# Editing a nanobody against a Bacillota single-stranded DNA-binding protein

Target, a single-stranded DNA-binding protein from Bacillota: MLNKFMVAGRLTADPEIQTKGESRLCKFTIACDRPKRKGEENPETDFFTCTAWNRNADVIVDWFGKGDMVTLVGAVHINRYEKDGQKRSSTEVKVEEIHFNGGKKRENTATTANSYENPYAGTEDDPLF

Starting nanobody: QVQLQESGGGLVQAGGSLRLSCAVSGSGLIVNIMGWYRQAPGKQREFVASIAPRGRTKYRDSVKGRFTISRDNAKNTVYLQMNSLKPEDTAVYYCNAEIIISSYLADTEDYWGQGTQVTVSS

In silico complex, binder last:
Amino acid sequence: MLNKFMVAGRLTADPEIQTKGESRLCKFTIACDRPKRKGEENPETDFFTCTAWNRNADVIVDWFGKGDMVTLVGAVHINRYEKDGQKRSSTEVKVEEIHFNGGKKRENTATTANSYENPYAGTEDDPLF
Amino acid sequence: QVQLQESGGGLVQAGGSLRLSCAVSGSGLIVNIMGWYRQAPGKQREFVASIAPRGRTKYRDSVKGRFTISRDNAKNTVYLQMNSLKPEDTAVYYCNAEIIISSYLADTEDYWGQGTQVTVSS
Repeated sequence: MLNKFMVAGRLTADPEIQTKGESRLCKFTIACDRPKRKGEENPETDFFTCTAWNRNADVIVDWFGKGDMVTLVGAVHINRYEKDGQKRSSTEVKVEEIHFNGGKKRENTATTANSYENPYAGTEDDPLF
Repeated sequence: QVQLQESGGGLVQAGGSLRLSCAVSGSGLIVNIMGWYRQAPGKQREFVASIAPRGRTKYRDSVKGRFTISRDNAKNTVYLQMNSLKPEDTAVYYCNAEIIISSYLADTEDYWGQGTQVTVSS
């Protein structure tokens, strides 16, 4: 089923990366201001909790800090749970793509490295959960 | 055209130090991970150290505490300070750079330098 969410916003804090078994996890929040309405002192701000795994987690921590603008494509996950006898839900964005403005035309100047150790291998895909 | 130029290799006594550098040249480049690999004769090329744009580093266990990687983003240059060198560190050292090739930040291509020889005598 189609579940896509696209947003640009600013990180509310410096992101941190955690190791979860063989996976890497970055959980972070972005702030997205709504247009300021006539007569308002401050715009309303939407806060989106985002979860990035593995290579996406690396990109977030390696390129973005508090206050930096990021553009995301992901899926909205609504987690239902019970706390203190109360039914609750939390909404998060599972990050699928991370973009910024700019890109360069590819060049076909590859240096061949036949066999080498890759420190980032083994966790290229997101966990199924 | 993207080009990587290493420098700083040479012959050094065990216990000595060397500083490698590698500049990535090209117009309008967005350089992601930069790093160093090494290859001794008859062996597989192995990871030594890497550094991300905001300074997150990784090191091969055997070089932790002896080697320090750093980068200058304004010059697209990566450095490897190698201290307390051992004969086991003798190898050709290769610079590696991941270049972002589109607006999608995970869309990258790897580029390699030609290598610089490091020889540690006992």

The site includes a target helix carrying Arg55, Val59, Asp62 and Trp63, the loop at Phe64, and a strand from Glu96 to His99 that leads into Phe100. The nanobody starts with all three CDRs on this surface and its framework against the target's C-terminal stretch. Numbering is sequential along each chain, not an antibody scheme.

All structures and binding changes here come from computation, not experiment. Each round edits the parent, the best nanobody so far.

## Round 1: Gly28Asn + Tyr104Leu

Gly28 in CDR1 grazes the target's Lys104, while Tyr104 in CDR3 lies against its Glu97 and His99. Computed binding goes down. No reliable pose emerges, and the cost cannot be assigned to either edit.

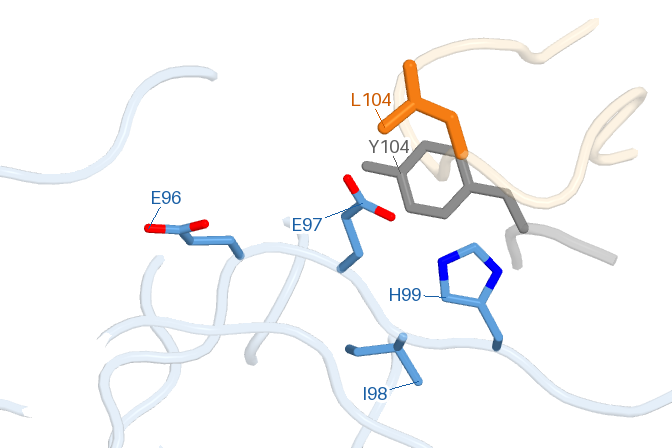
Tyr104Leu beside target Glu96 to His99, with the old side chain gray, the new one orange and target residues blue. Dashes in these pictures mark polar contacts in a single prediction; some don't hold up in repeat predictions, and the text doesn't count them.

## Round 2: Pro53Ser

Pro53 in CDR2 rests on the target's Trp63. Serine is predicted to weaken binding sharply and leaves the pose uncertain. Proline probably offers both a nonpolar surface for the indole ring and a stiffer loop.

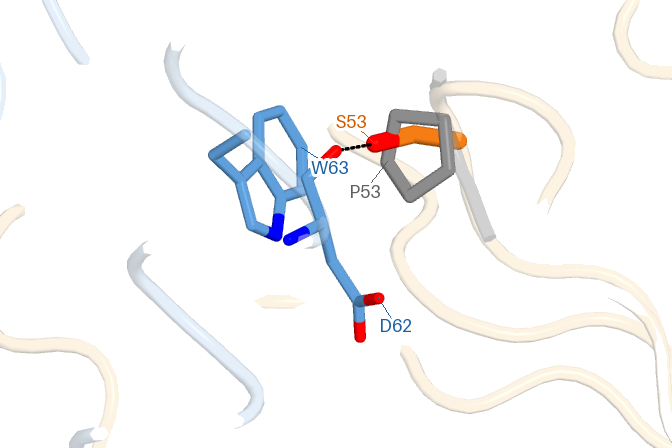
Pro53Ser near target Asp62 and Trp63.

## Round 3: Ile33Pro + Tyr104Asn

Ile33 in CDR1 contacts the target's Tyr120, and Tyr104 covers its Glu97 and His99. The pair is predicted to strengthen binding greatly and becomes the parent.

In a shifted pose, Pro33 brushes target Asp62, while Asn104 packs against target Glu97 and hydrogen-bonds to the backbone of Ile98. The nanobody's Arg54 gains a salt bridge to target Asp68, and its Ser103 gains hydrogen bonds to His99. Framework residues Tyr37 and Phe47 lose contacts with the target's tail. Better polar pairing along the strand may help, but this round cannot separate the edits.

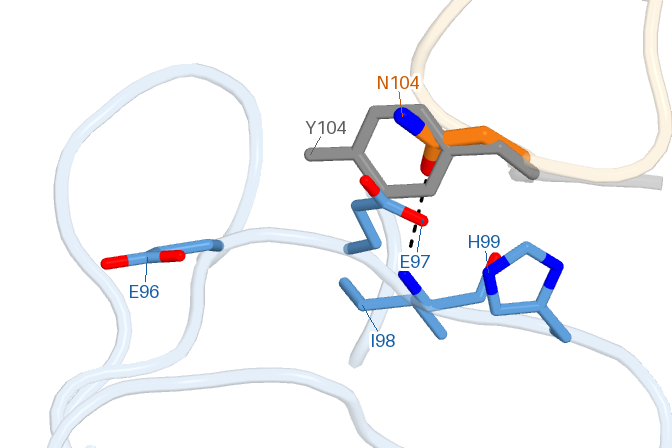
Tyr104Asn beside target Glu96 to His99.

## Round 4: Leu105Gly + Thr108Val

In CDR3, Leu105 nestles among target Val59, Phe64, Ile98, His99 and Phe100, pairing backbones with Ile98. Thr108 hydrogen-bonds to target Arg55. By the model, this variant is far less likely to bind, and it has no dependable pose. Losing a hydrophobic anchor, a hydroxyl or both could explain that.

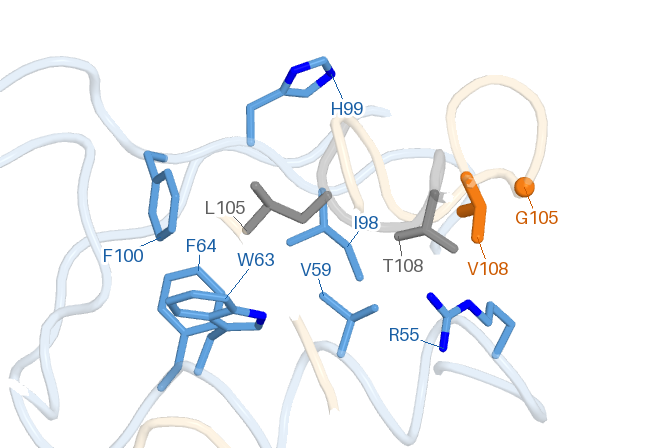
Leu105Gly + Thr108Val with target Arg55, Val59, Phe64 and Ile98 to Phe100.

## Round 5: Arg54Leu

Arg54 in CDR2 lies along target Asp62, Trp63 and Phe64, with a backbone hydrogen bond to Asp62 and the salt bridge to Asp68. Leucine lowers computed binding. It retains only the packing on Asp62 and Trp63, suggesting that arginine's reach and charge matter.

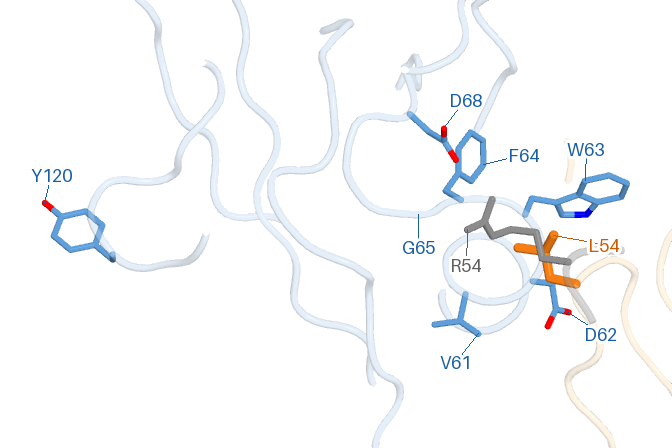
Arg54Leu with target Val61 to Gly65 and Asp68.

## Round 6: Val31Ser

Val31 in CDR1 only skims the target's Trp63. The edit is predicted to strengthen binding and is carried forward.

Ser31 makes equally little contact, but the pose moves: Pro33 settles onto target Trp63, and Arg54 onto Gly65. The nanobody's Ile30 leaves target Trp63 and Phe100, and its Asn32 loses a hydrogen bond to Trp63. The benefit looks indirect, perhaps from a smaller residue letting CDR1 rearrange.

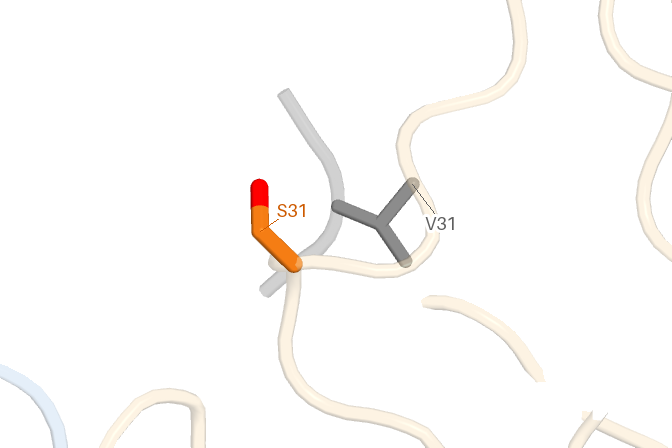
Val31Ser, with no target residue close enough to draw.

## Round 7: Pro33Ile

Pro33 now sits on the target's Trp63. Restoring isoleucine sends computed binding far down, with no trustworthy pose. Proline therefore matters in this parent, plausibly through its compact ring or its constrained backbone.

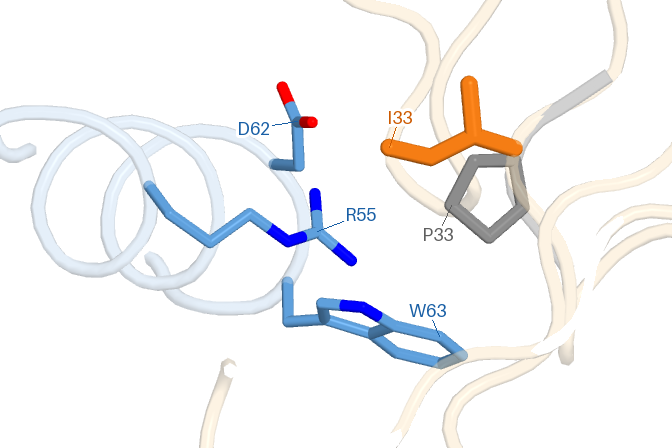
Pro33Ile near target Arg55, Asp62 and Trp63.

## Round 8: Ser103Thr + Ala106Gly

Ser103 in CDR3 hydrogen-bonds to target His99 through both backbone and side chain, and the backbone of Ala106 bonds to target Arg55. A large loss of binding is predicted. The pose is unresolved, so added branching at 103 and added flexibility at 106 both remain possible causes.

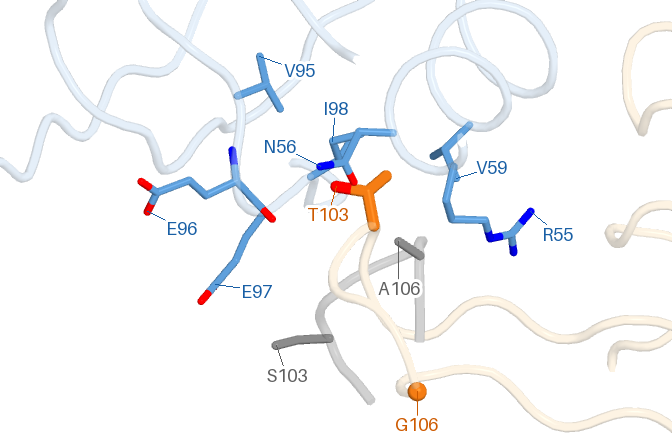
Ser103Thr + Ala106Gly with target Arg55, Asn56, Val59 and Val95 to Ile98.

## Round 9: Ser31Ile + Ala106Leu

Ser31 is at the fringe of target Trp63, and Ala106 has its backbone bond to target Arg55. The model makes this pair much less likely to bind.

Ile31 stays peripheral, while Leu106 trades the hydrogen bond for packing on target Asn56 and Val59. Ile30 and Asn32 recover their earlier contacts as Pro33 leaves target Trp63, Pro53 leaves Asp62 and Arg54 leaves Gly65. This resembles a reversal of round 6, although bulk at either position could be responsible.

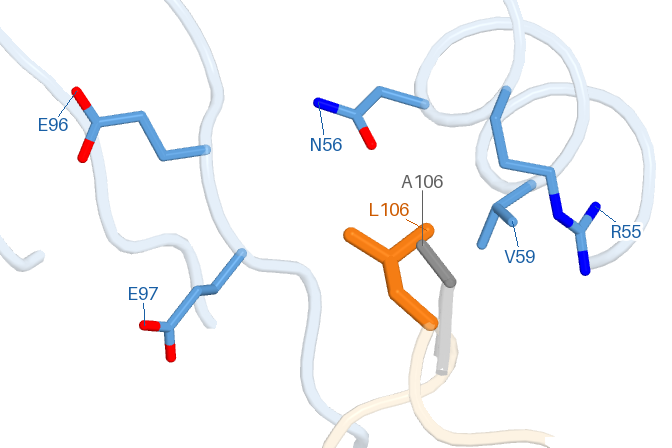
Ala106Leu near target Arg55, Asn56 and Val59.

## Round 10: Thr108Val

Thr108 hydrogen-bonds to the target's Arg55. Valine alone is predicted to weaken binding greatly. It hardly reaches Arg55, and as the pose shifts, Ala106 loses its bond to that arginine and Leu105 leaves target His99. Since valine is nearly threonine's shape, the hydroxyl is probably what counts.

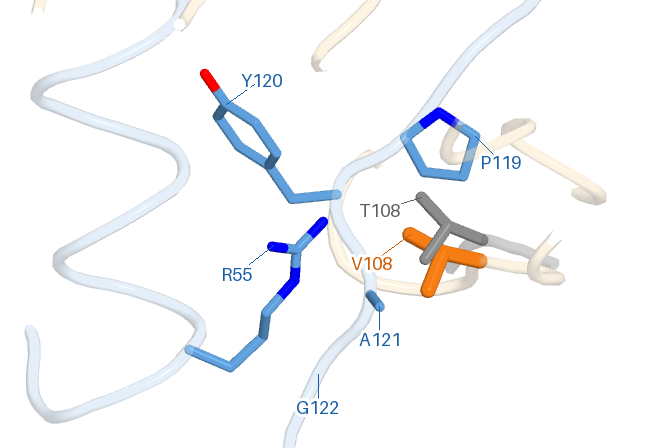
Thr108Val with target Arg55 and Pro119 to Gly122.

## Round 11: Ser103Asp

Ser103 holds target His99 by backbone and side chain. Computed binding is essentially unchanged, and the parent stays. Asp103 keeps only the backbone bond, so the serine hydroxyl appears dispensable.

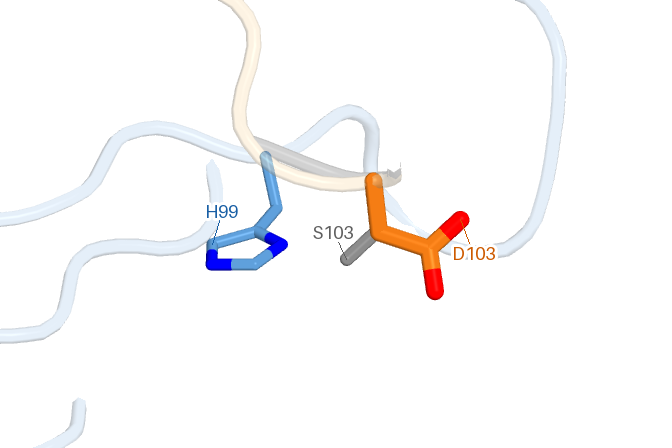
Ser103Asp beside target His99.

## Round 12: Arg54Phe

Arg54 runs across target Trp63, Phe64 and Gly65 and pairs with Asp68. With phenylalanine, computed binding falls steeply. The ring touches only Trp63, and the shifted pose pulls Pro53 off target Asp62, which pairs with the nanobody's Lys58. Like leucine, phenylalanine seems a poor substitute for a long, charged side chain.

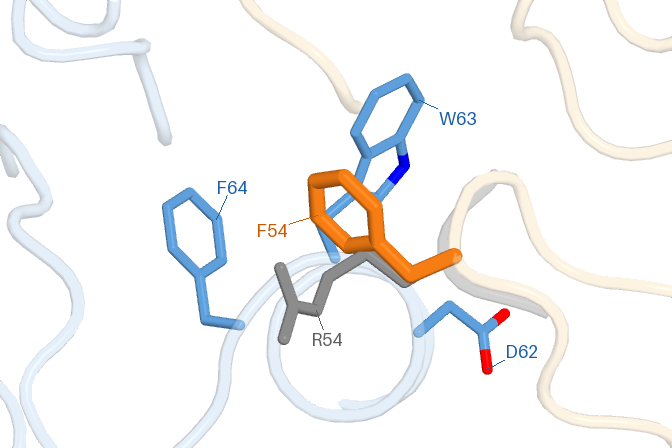
Arg54Phe near target Asp62, Trp63 and Phe64.

## Round 13: Leu105Phe

Leu105 fills the mostly hydrophobic patch between the target's helix and strand. The variant is far less likely to bind, by the model.

Phe105 contacts target Val59, Trp63 and Phe100 but loses Phe64, His99 and Ile98, including the backbone pairing. The pose shifts, breaking Arg54's bridge to target Asp68 and Ser103's bonds to His99 while forming some others. The ring is probably too bulky to sit where leucine does.

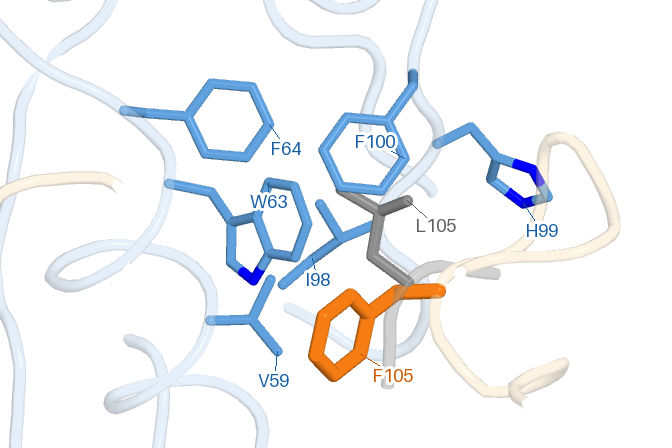
Leu105Phe among target Val59, Trp63, Phe64 and Ile98 to Phe100.

## Round 14: Leu105Tyr

The parent's Leu105 packs into that same patch and pairs backbones with target Ile98. Tyrosine is predicted to weaken binding severely. It keeps the backbone pairing but packs as phenylalanine does, and Arg54 again loses target Asp68. Side-chain fit thus looks like the shared problem.

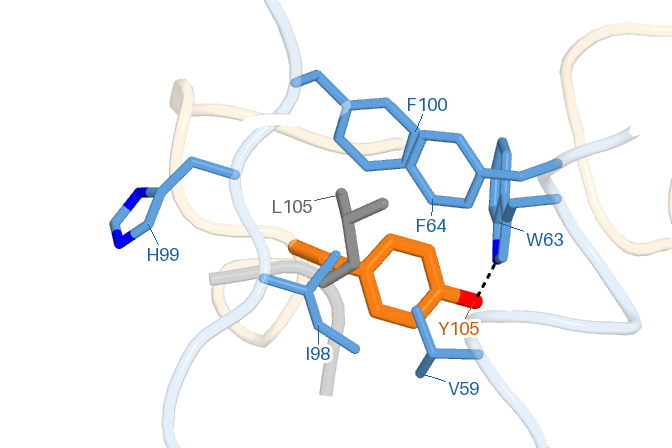
Leu105Tyr among target Val59, Trp63, Phe64 and Ile98 to Phe100.

## Round 15: Ser103Asn + Thr108Val

Ser103 bonds to target His99, and Thr108 to target Arg55. Together the edits reduce computed binding. Asn103 retains the backbone bond, while Val108 and Ala106 no longer hydrogen-bond to Arg55. Round 10 points to valine as the likely cause, though the contacts do not explain why the drop is milder here.

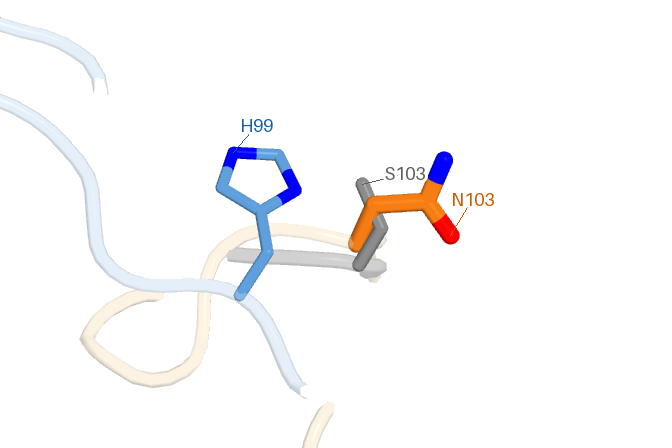
Ser103Asn beside target His99.

## Round 16: Asn32Glu + Arg54Leu

Asn32 in CDR1 just brushes target Trp63, while Arg54 spans Trp63 to Gly65 and reaches Asp68. Predicted binding goes down substantially. Neither new residue holds a lasting contact, and Pro53 slips off target Asp62. Leu54 was already unfavorable in an earlier parent, and the share due to Glu32 is unknown.

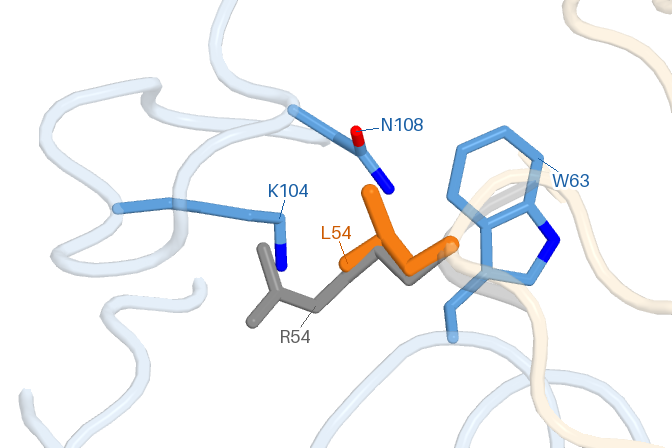
Arg54Leu with target Trp63, Lys104 and Asn108.

## Round 17: Ala106Asp

Ala106 bonds to the target's Arg55 through its backbone. Aspartate makes binding much less likely in the model, and no convincing pose remains. Despite the nearby positive charge, a carboxylate may be too large or too costly to bury here.

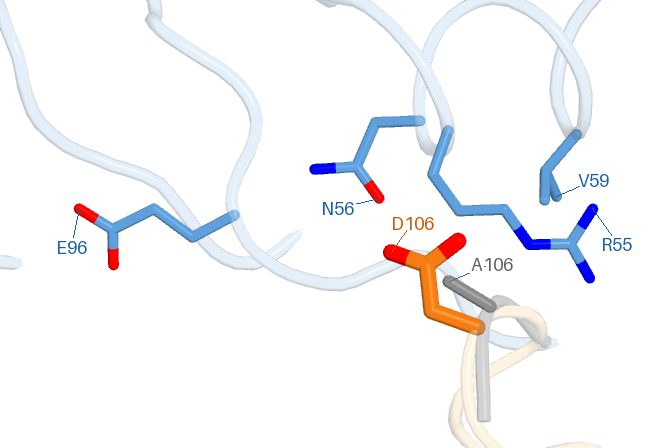
Ala106Asp near target Arg55, Asn56, Val59 and Glu96.

## The resulting design

The best design is the round 6 nanobody, carrying Val31Ser + Ile33Pro + Tyr104Asn. It is predicted to bind far more strongly than the start, with moderate confidence in the interface.

Final sequence: QVQLQESGGGLVQAGGSLRLSCAVSGSGLISNPMGWYRQAPGKQREFVASIAPRGRTKYRDSVKGRFTISRDNAKNTVYLQMNSLKPEDTAVYYCNAEIIISSNLADTEDYWGQGTQVTVSS

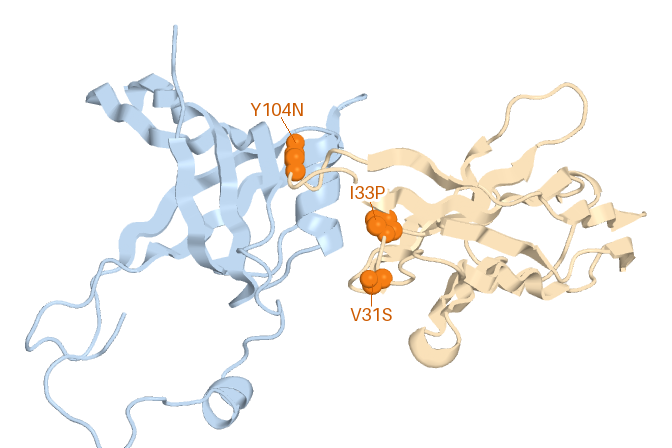
The whole final complex, with the target pale blue, the nanobody pale orange and changed side chains as orange spheres.

## What this target wants from a binder

The predictions favor compact nonpolar surfaces around the target's Trp63, supplied by the nanobody's Pro33 and Pro53 and joined by the untested Ile100. They favor leucine at 105 for the patch around target Val59, Phe64, Ile98 and Phe100.

Around that core, they favor polar partners: Arg54 reaching target Asp68, and the Thr108 hydroxyl and Ala106 backbone meeting target Arg55, which also pairs with the nanobody's untested Glu98. Along the target strand, Asn104 bonds to the backbone of Ile98, though its effect was never isolated, and position 103 accepts serine or aspartate. At 31, serine is preferred to valine.

The predictions argue against aromatics at 105, hydrophobic replacements at 54, valine at 108, aspartate at 106, and giving up either proline.